The nanobody covers a compact surface on a TetR family transcriptional regulator from Microscilla, where a helix runs out into a loop that lies beside the C-terminal end of the chain. Hydrophobic side chains line this loop, with charged and polar ones on either side. All structures and outcomes described here are computational, so each comparison rests on a predicted complex and none on a binding experiment.

The target sequence is: MKLKDQEKQARIRQVTIDIVSEQGIAGVKMASVAKRAEVVPSTLYTYYKNKETLIVSTFTYIAQQMTEELHLLFEPVQPFRKLLWNLFEQAIDYKLKHHKEDIFFKMFIVSPYFDKATPETKRALETAARQLMEFGKEQMIIKAETPDMVLIAALDGIIDKLVDYHYKNMLTLDEAIIQAGFDVLWDAVT

The starting nanobody is: QVQLQESGGGLVQPGGSLRLSCIASGRTDGLNGIGWFRQVPGKERTFVSGIWNSGDSPYYVNSVKGRFTISRDRAKNTVYLQMNSLKPEDTAVYYCAAYDVALSIMYWGQGTQVTVSS

Structure prediction before any mutation:
Amino acid sequence: MKLKDQEKQARIRQVTIDIVSEQGIAGVKMASVAKRAEVVPSTLYTYYKNKETLIVSTFTYIAQQMTEELHLLFEPVQPFRKLLWNLFEQAIDYKLKHHKEDIFFKMFIVSPYFDKATPETKRALETAARQLMEFGKEQMIIKAETPDMVLIAALDGIIDKLVDYHYKNMLTLDEAIIQAGFDVLWDAVT
Amino acid sequence: QVQLQESGGGLVQPGGSLRLSCIASGRTDGLNGIGWFRQVPGKERTFVSGIWNSGDSPYYVNSVKGRFTISRDRAKNTVYLQMNSLKPEDTAVYYCAAYDVALSIMYWGQGTQVTVSS
């Protein structure tokens, strides 16, 4: 019983992610989700009372997956450059492994639905990135005069665009290109 | 290749003030800034305050905000740490430090003792 509920919820989430990757958030309709997930509509409404709840819950799931798969280490024994490199490389690897989830994530944050995300989810993502930049400032390495959100924008922007160019066949994202992207980031934030 | 020389440590009563100085010499054009760390015996050095070359932007850990002020005299290649309202927990060896980004090297001064005691 519990395993079958988990299987149904997993199908519903995957179908929702698939529809968003194909047609955007506007393409998500409760009836289409139920049909593609092979569940009765009443079962879908047992888990998610409307489209908004489904979209926000799917984002929460993706945010949790991202947190679990990104190994953010704030231990002071690791040199900051190596720490930032490991996070840069892990973020790229995550986005390559979970391409559809990454598309969902990016569409969600620019959509009106972002305002409906829980304050806890929003704070968790921002807090981790901010702690990274503050740690770098306390190592005397990261620019103290630049606000954390500007530094985070540089980090996220370089990662997102390199991955986008890879999937658009505008470049091959190999070790040399990942290193070059990191070197650009490093020069910008130090 | 970079030398840092501290001065200004000493003994002071709680509530008192001290001014530390750090003179940087050598090839200083590669440094991103100059800052201060402190070390209590048996513990690791911890960051206190720094001032970055870009914009002369000061930065402080929370425990010293409002009590310590970092400033720079670029003509003398000197960074100052004005320490006011000193507390016994501020007792430590204070080290001047500077990071060279291109070489990935942290340069350290010799340290100066600050003791806050009745």
């Amino acid at each position: 019983m519990k395993l079958k509920d988990q299987e149904k919820q997993a199908r519903i989430r995957q179908v929702t992610i698939d529809i968003v990757s194909e047609q955007g958030i506007a393409g998500v309709k409760m009836a289409s989700v139920a049909k593609r997930a092979e569940v009765v509509p009443s079962t879908l409404y047992t888990y998610y009372k409307n489209k908004e709840t489904l979209i926000v819950s799917t984002f929460t799931y993706i945010a949790q997956q991202m947190t679990e798969e990104l190994h953010l280490l704030f231990e002071p024994v690791q040199p900051f450059r190596k720490l930032l490199w490991n996070l840069f490389e892990q973020a790229i690897d995550y986005k390559l492994k979970h391409h559809k989830e990454d598309i969902f994530f990016k569409m969600f944050i620019v959509s009106p639905y972002f305002d409906k995300a829980t304050p806890e989810t929003k704070r968790a993502l921002e807090t981790a990135a901010r702690q990274l930049m503050e740690f770098g400032k306390e190592q005397m390495i990261i620019k103290a005069e630049t606000p954390d959100m500007v530094l985070i924008a540089a980090l996220d922007g370089i990662i997102d665009k390199l991955v986008d160019y890879h999937y658009k066949n505008m470049l091959t994202l190999d070790e040399a290109i990942i290193q070059a992207g990191f070197d650009v980031l490093w020069d910008a934030v130090t | 290749q970079v030398q840092l020389q501290e001065s200004g440590g000493g003994l002071v009563q709680p509530g008192g003030s001290l001014r530390l100085s750090c003179i940087a010499s050598g090839r200083t054009d590669g440094l991103n800034g100059i800052g201060w760390f402190r070390q209590v015996p048996g513990k690791e050095r911890t960051f206190v305050s720094g001032i970055w070359n870009s914009g002369d932007s000061p930065y402080y850990v929370n425990s010293v905000k409002g009590r310590f002020t970092i400033s720079r005299d670029r003509a003398k290649n000197t960074v100052y740490l004005q320490m006011n309202s000193l507390k016994p927990e501020d007792t430590a060896v204070y080290y001047c430090a500077a990071y060279d980004v291109a070489l990935s090297i942290m340069y350290w001064g010799q340290g100066t003792q600050v003791t806050v005691s009745s």

Residues are numbered sequentially along each chain, without an antibody numbering scheme. On the target, E134, K137, E138, Q139 and W186 are helical, while M140 to E145 and T190 lie in loops. In the starting complex, N32 of CDR1 hydrogen-bonds to the backbone of target M140. Framework residues F37 and F47 pack against that methionine, and F47 also reaches target E138. In CDR2, W52 lies against target M140 and A144 and hydrogen-bonds to the I142 backbone. Binder S54 hydrogen-bonds to target E145, S57 rests against the same glutamate, and Y59 hydrogen-bonds to target E134 while contacting K137 and A144. From CDR3, Y99 meets target I141 and V101 meets target T190. Each mutant is made from, and compared with, the best design so far, called the template.

The mutant N32I/W52D/S54F/S57Y has far lower predicted affinity than the starting design. It cannot be placed reliably on the target, so only the original contacts are informative. The mutations replace the residues that hydrogen-bond to target M140, I142 and E145, and W52D puts a small acid where a large ring covers nonpolar surface. Any of these changes could contribute.

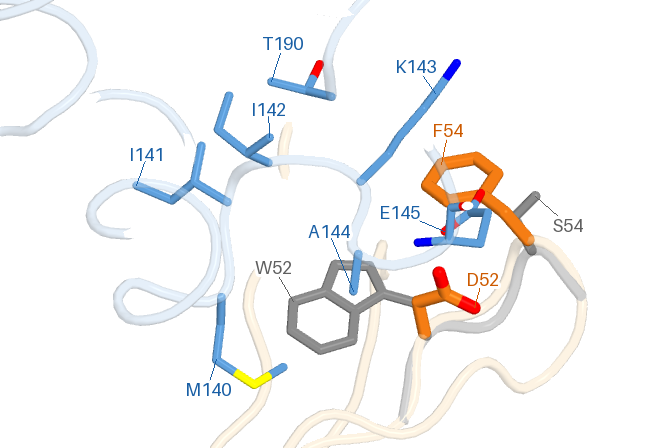
W52D and S54F are laid onto the template's pose beside target residues M140 to E145 and T190, with old side chains gray, new ones orange and target residues blue. Only one of the repeated predictions is pictured each time, with dashes for its possible hydrogen bonds; the discussion ignores those that don't recur across predictions.

Y99Q, in CDR3, raises predicted affinity. The glutamine keeps the tyrosine's contact with target I141, adds one with M140 and hydrogen-bonds to the Q139 backbone. Elsewhere, binder V101 gains contact with target I141, while F37 loses target M140. A slender, flexible side chain with a polar tip probably reaches the backbone more easily than a rigid ring does. Y99Q enters the template.

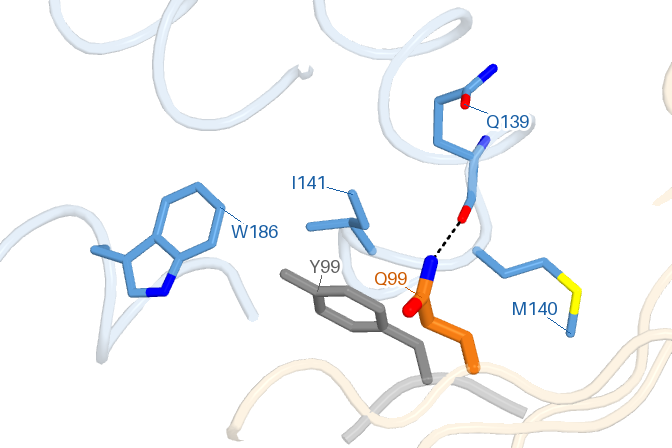
Y99Q is shown with target Q139, M140, I141 and W186.

With Y59K in CDR2, predicted affinity is much lower. The template's tyrosine lies against target K137 and A144, whereas the lysine mutant has no dependable binding geometry. Losing the ring may remove useful packing, and a positive charge near target K137 could add repulsion.

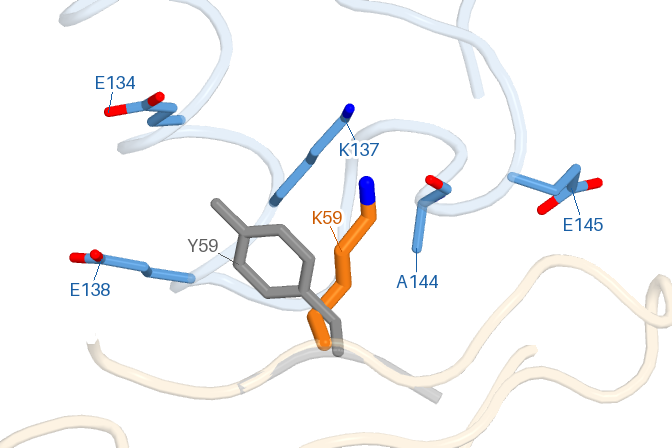
Y59K is overlaid on the template's pose near target E134, K137, E138 and A144.

Y59F, which removes only the hydroxyl, lowers predicted affinity. The phenylalanine still contacts target K137 and A144 and also meets E134 and E138, so the contacts do not explain the decline. A hydroxyl may suit this charged helix face, although the starting design's hydrogen bond to target E134 is already absent from the template.

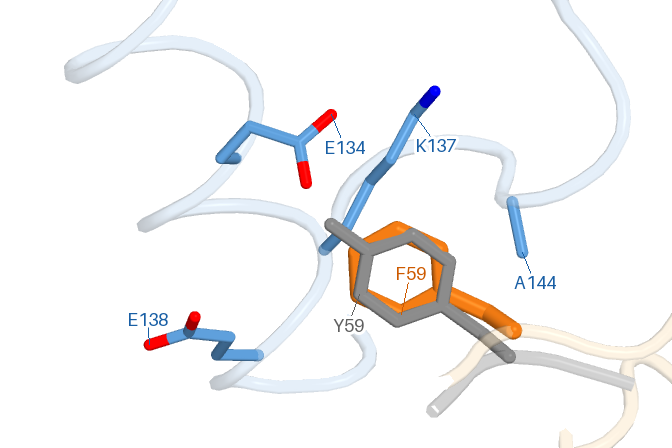
Y59F appears among target E134, K137, E138 and A144.

The neighbouring CDR2 mutation P58T gives higher predicted affinity. Proline makes no consistent target contact, and threonine only grazes target A144. Around it, the hydrogen bond to target E145 passes from binder S54 to S57, and binder M106 gains contact with target Q139, while F47 loses target M140 and Y59 loses target A144. The benefit is probably indirect, with the loop settling differently once proline no longer constrains it. The template now carries P58T/Y99Q.

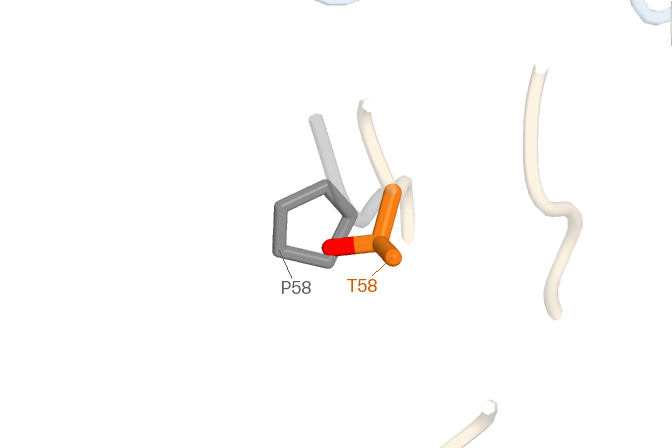
P58T is shown with no target residue near enough to draw.

For G35F/W52I/Y59K/A97M, predicted affinity falls steeply, and no reliable complex emerges. Binder G35 and A97 lie just within reach of target M140, so larger residues may crowd it. Isoleucine lacks the indole NH that W52 can offer the target I142 backbone. Y59K was already very costly alone, which leaves the share of the other mutations unknown.

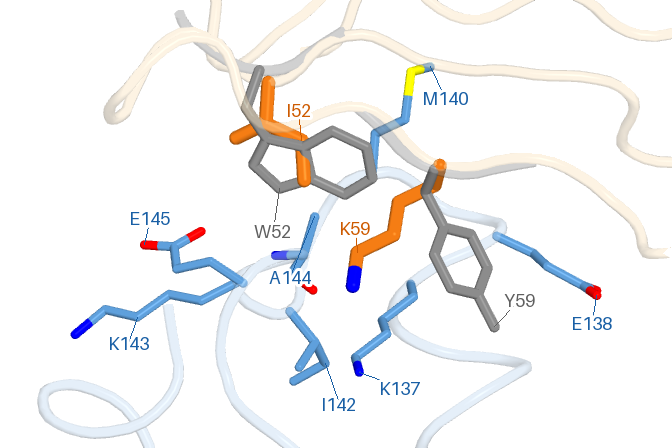
W52I and Y59K are placed on the template's pose beside target K137, M140, I142 and A144.

N32W/Y59K/Q99F/M106N is far below the template in predicted affinity. Its placement is uncertain, but the replaced residues hydrogen-bond to the target backbone at M140 (from N32) and Q139 (from Q99), and binder M106 packs against both. Phenylalanine has no polar tip to stand in for glutamine's, and asparagine offers less nonpolar surface than methionine. The presence of Y59K again prevents a separate verdict on these changes.

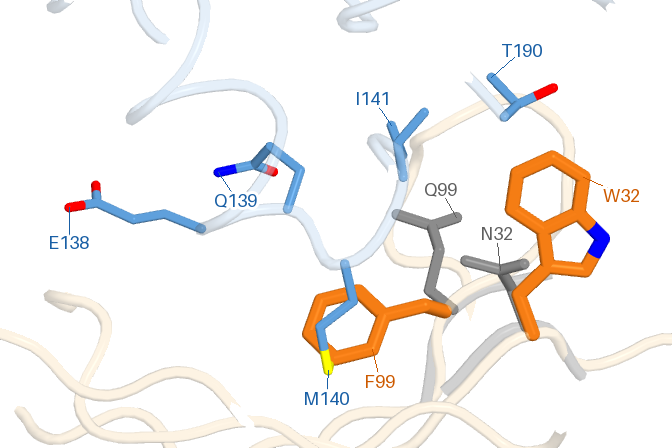
N32W and Q99F are superimposed on the template's pose near target Q139, M140, I141 and T190.

I105V leaves predicted affinity essentially unchanged. Neither side chain at this CDR3 position is in regular contact with the target, which is consistent with the small trim having little effect. The template keeps isoleucine.

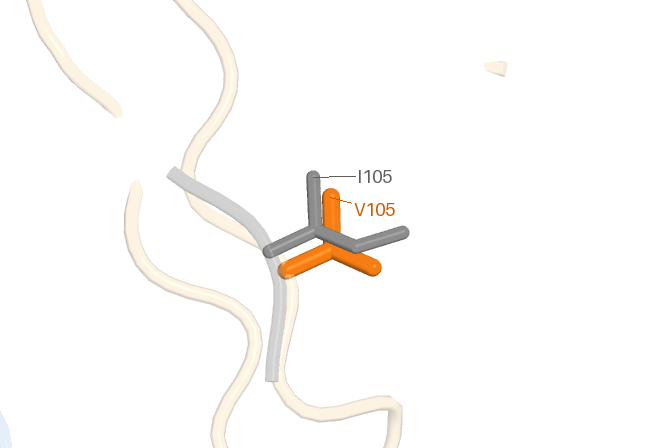
I105V is drawn without target residues, as none lies close enough.

Y59N brings a large drop in predicted affinity. The template's tyrosine rests against target K137, and the mutant cannot be positioned with confidence. Because asparagine is neutral, charge repulsion cannot account for every loss at this position, and removal of the broad aromatic face is the likelier common cause for asparagine and lysine.

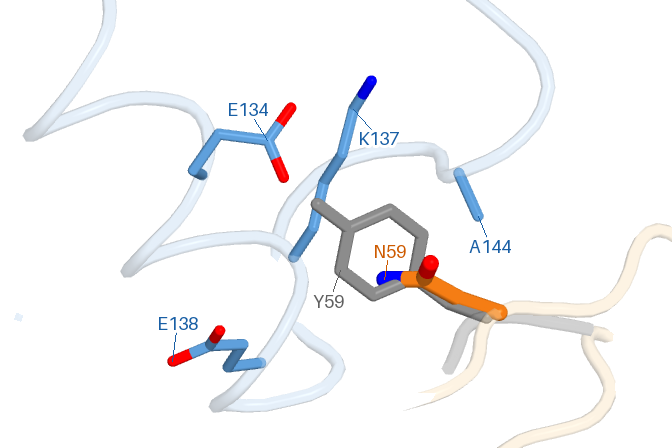
Y59N is shown beside target E134, K137, E138 and A144.

Predicted affinity is far lower with the CDR2 mutation S57R. Serine hydrogen-bonds to target E145, and although arginine could in principle pair with a glutamate, the mutant yields no trustworthy complex. The spacing may suit a short hydroxyl side chain and leave too little room for a long one.

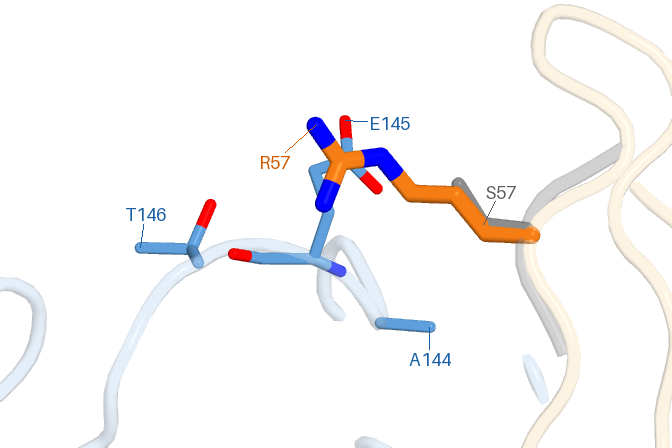
S57R is laid onto the template's pose next to target A144, E145 and T146.

The mutant G33A/I34M/Q99R/S104D has higher predicted affinity. In CDR1, A33 packs against target M140, which glycine only brushed, while M34 remains as marginal to it as isoleucine was. In CDR3, R99 preserves the hydrogen bond to the target Q139 backbone and the contacts with M140 and I141, and position 104 still has no steady partner. Binder F47 regains target M140 and V101 gains target T190, while N32 loses its backbone hydrogen bond and M106 loses target Q139. Closer packing around the target methionine is a plausible explanation, but no single mutation can be credited. All four join the template.

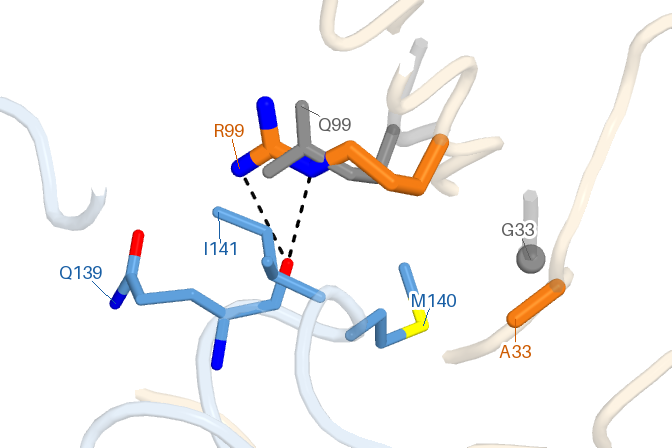
Q99R and G33A are shown with target Q139, M140 and I141.

M34W/S54H/Y59V/A98Y lowers predicted affinity sharply. Before and after, binder positions 34 and 98 only skim target M140, as position 54 does target E145. Valine at 59 contacts target A144 instead of K137, and binder S57 loses its hydrogen bond to target E145, although N32 recovers its bond to the M140 backbone. The changes in CDR2 may explain the loss, but bulky residues at 34 and 98 could also strain the nanobody itself.

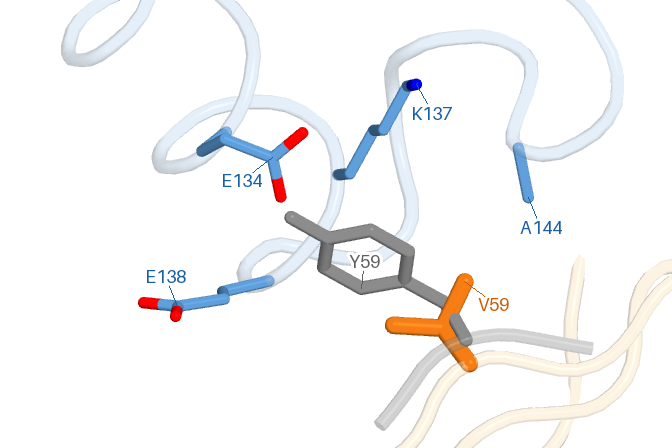
Y59V appears with target E134, K137, E138 and A144.

With G35D/G50D/S57H/Y59L, predicted affinity is much lower and the binding geometry is unresolved. Both binder glycines border target M140, so aspartates would bring charge close to a hydrophobic side chain. The mutant also gives up the serine that bonds to target E145 and the ring that lies on target K137, and these effects cannot be separated.

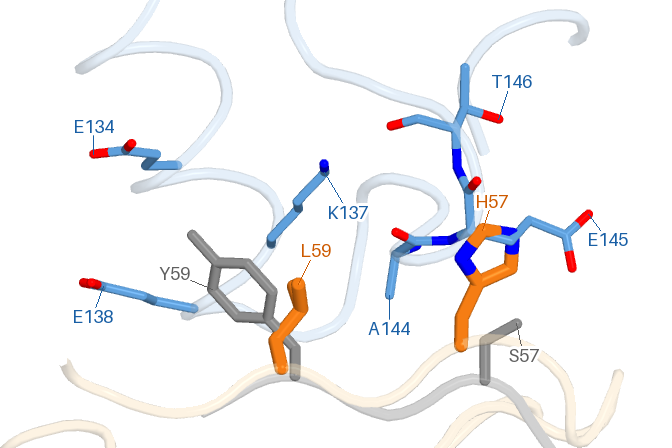
Y59L and S57H are overlaid on the template's pose near target E134, K137, A144 and E145.

W52M/S54R/Y59Q/A97W reduces predicted affinity greatly, leaving no well-defined complex. In the template, W52 spans target K137, M140 and A144 and bonds to the I142 backbone, while Y59 also rests on K137. Flexible side chains probably replace these rings poorly. The added bulk at binder positions 54 and 97, previously on the fringes of target E145 and M140 respectively, may compound the problem.

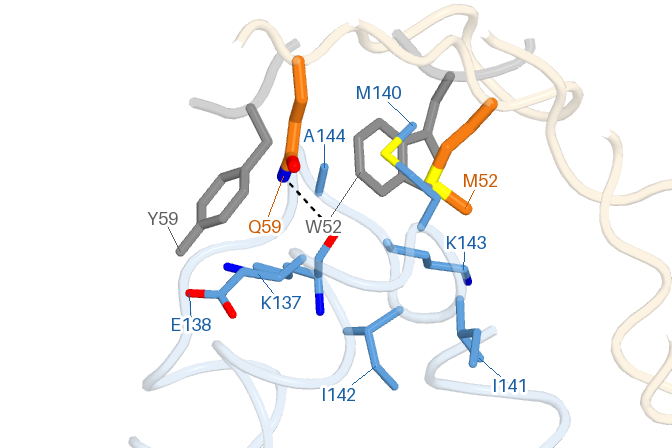
W52M and Y59Q are shown among target K137, E138, M140, I142 and A144.

R99W gives far lower predicted affinity. Tryptophan still contacts target M140 and I141, but the hydrogen bond to the Q139 backbone disappears. Binder F37 and A97 gain contact with target M140 as A33 loses it, V101 loses target I141, and the bond to target E145 shifts from S57 back to S54. Together with Y99Q, this suggests that position 99 needs to reach the target backbone and that aromatic packing is an inadequate substitute.

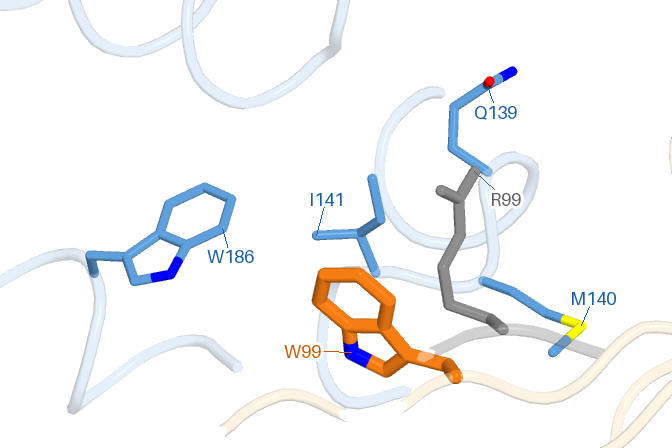
R99W is drawn beside target Q139, M140, I141 and W186.

The best design overall carries G33A/I34M/P58T/Y99R/S104D. Its predicted affinity is far higher than that of the starting nanobody, and its interface is modelled with moderate confidence.

Its sequence is: QVQLQESGGGLVQPGGSLRLSCIASGRTDGLNAMGWFRQVPGKERTFVSGIWNSGDSTYYVNSVKGRFTISRDRAKNTVYLQMNSLKPEDTAVYYCAARDVALDIMYWGQGTQVTVSS

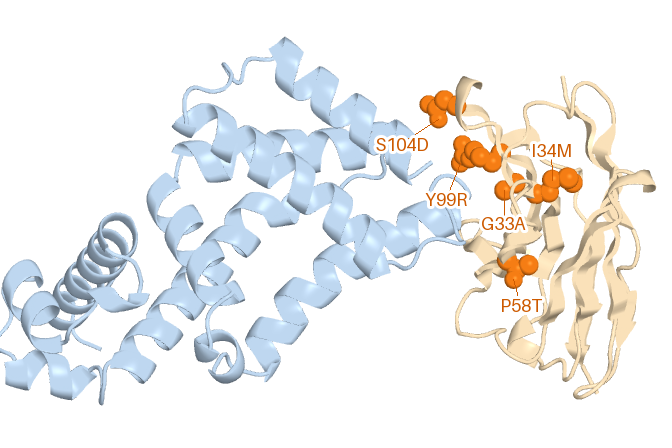
The whole final complex is shown with the target pale blue, the binder pale orange and the side chains that differ from the start as orange spheres.

The predictions favour a binder that surrounds target M140 with nonpolar surface and hydrogen-bonds to the backbone on either side of it. Binder A33, F47, W52 and M106 supply that surface, with W52 also bonding to target I142, although these positions are never varied alone. Position 99 does best with a flexible hydrogen-bond donor, glutamine or arginine, that reaches target Q139 while lying along M140 and I141. Binder V101 extends the hydrophobic contact to target I141, W186 and T190. In CDR2, the preferred residues are tyrosine at 59 against target K137, a small serine at 57 facing target E145, and threonine over proline at 58. The predictions argue against aromatic residues at 99, arginine at 57 and every tested replacement of Y59, especially the non-aromatic ones. More tentatively, since the evidence comes from combined mutations, they also discourage replacing W52 or adding bulk or charge at the small binder positions 35, 50 and 97 that border target M140.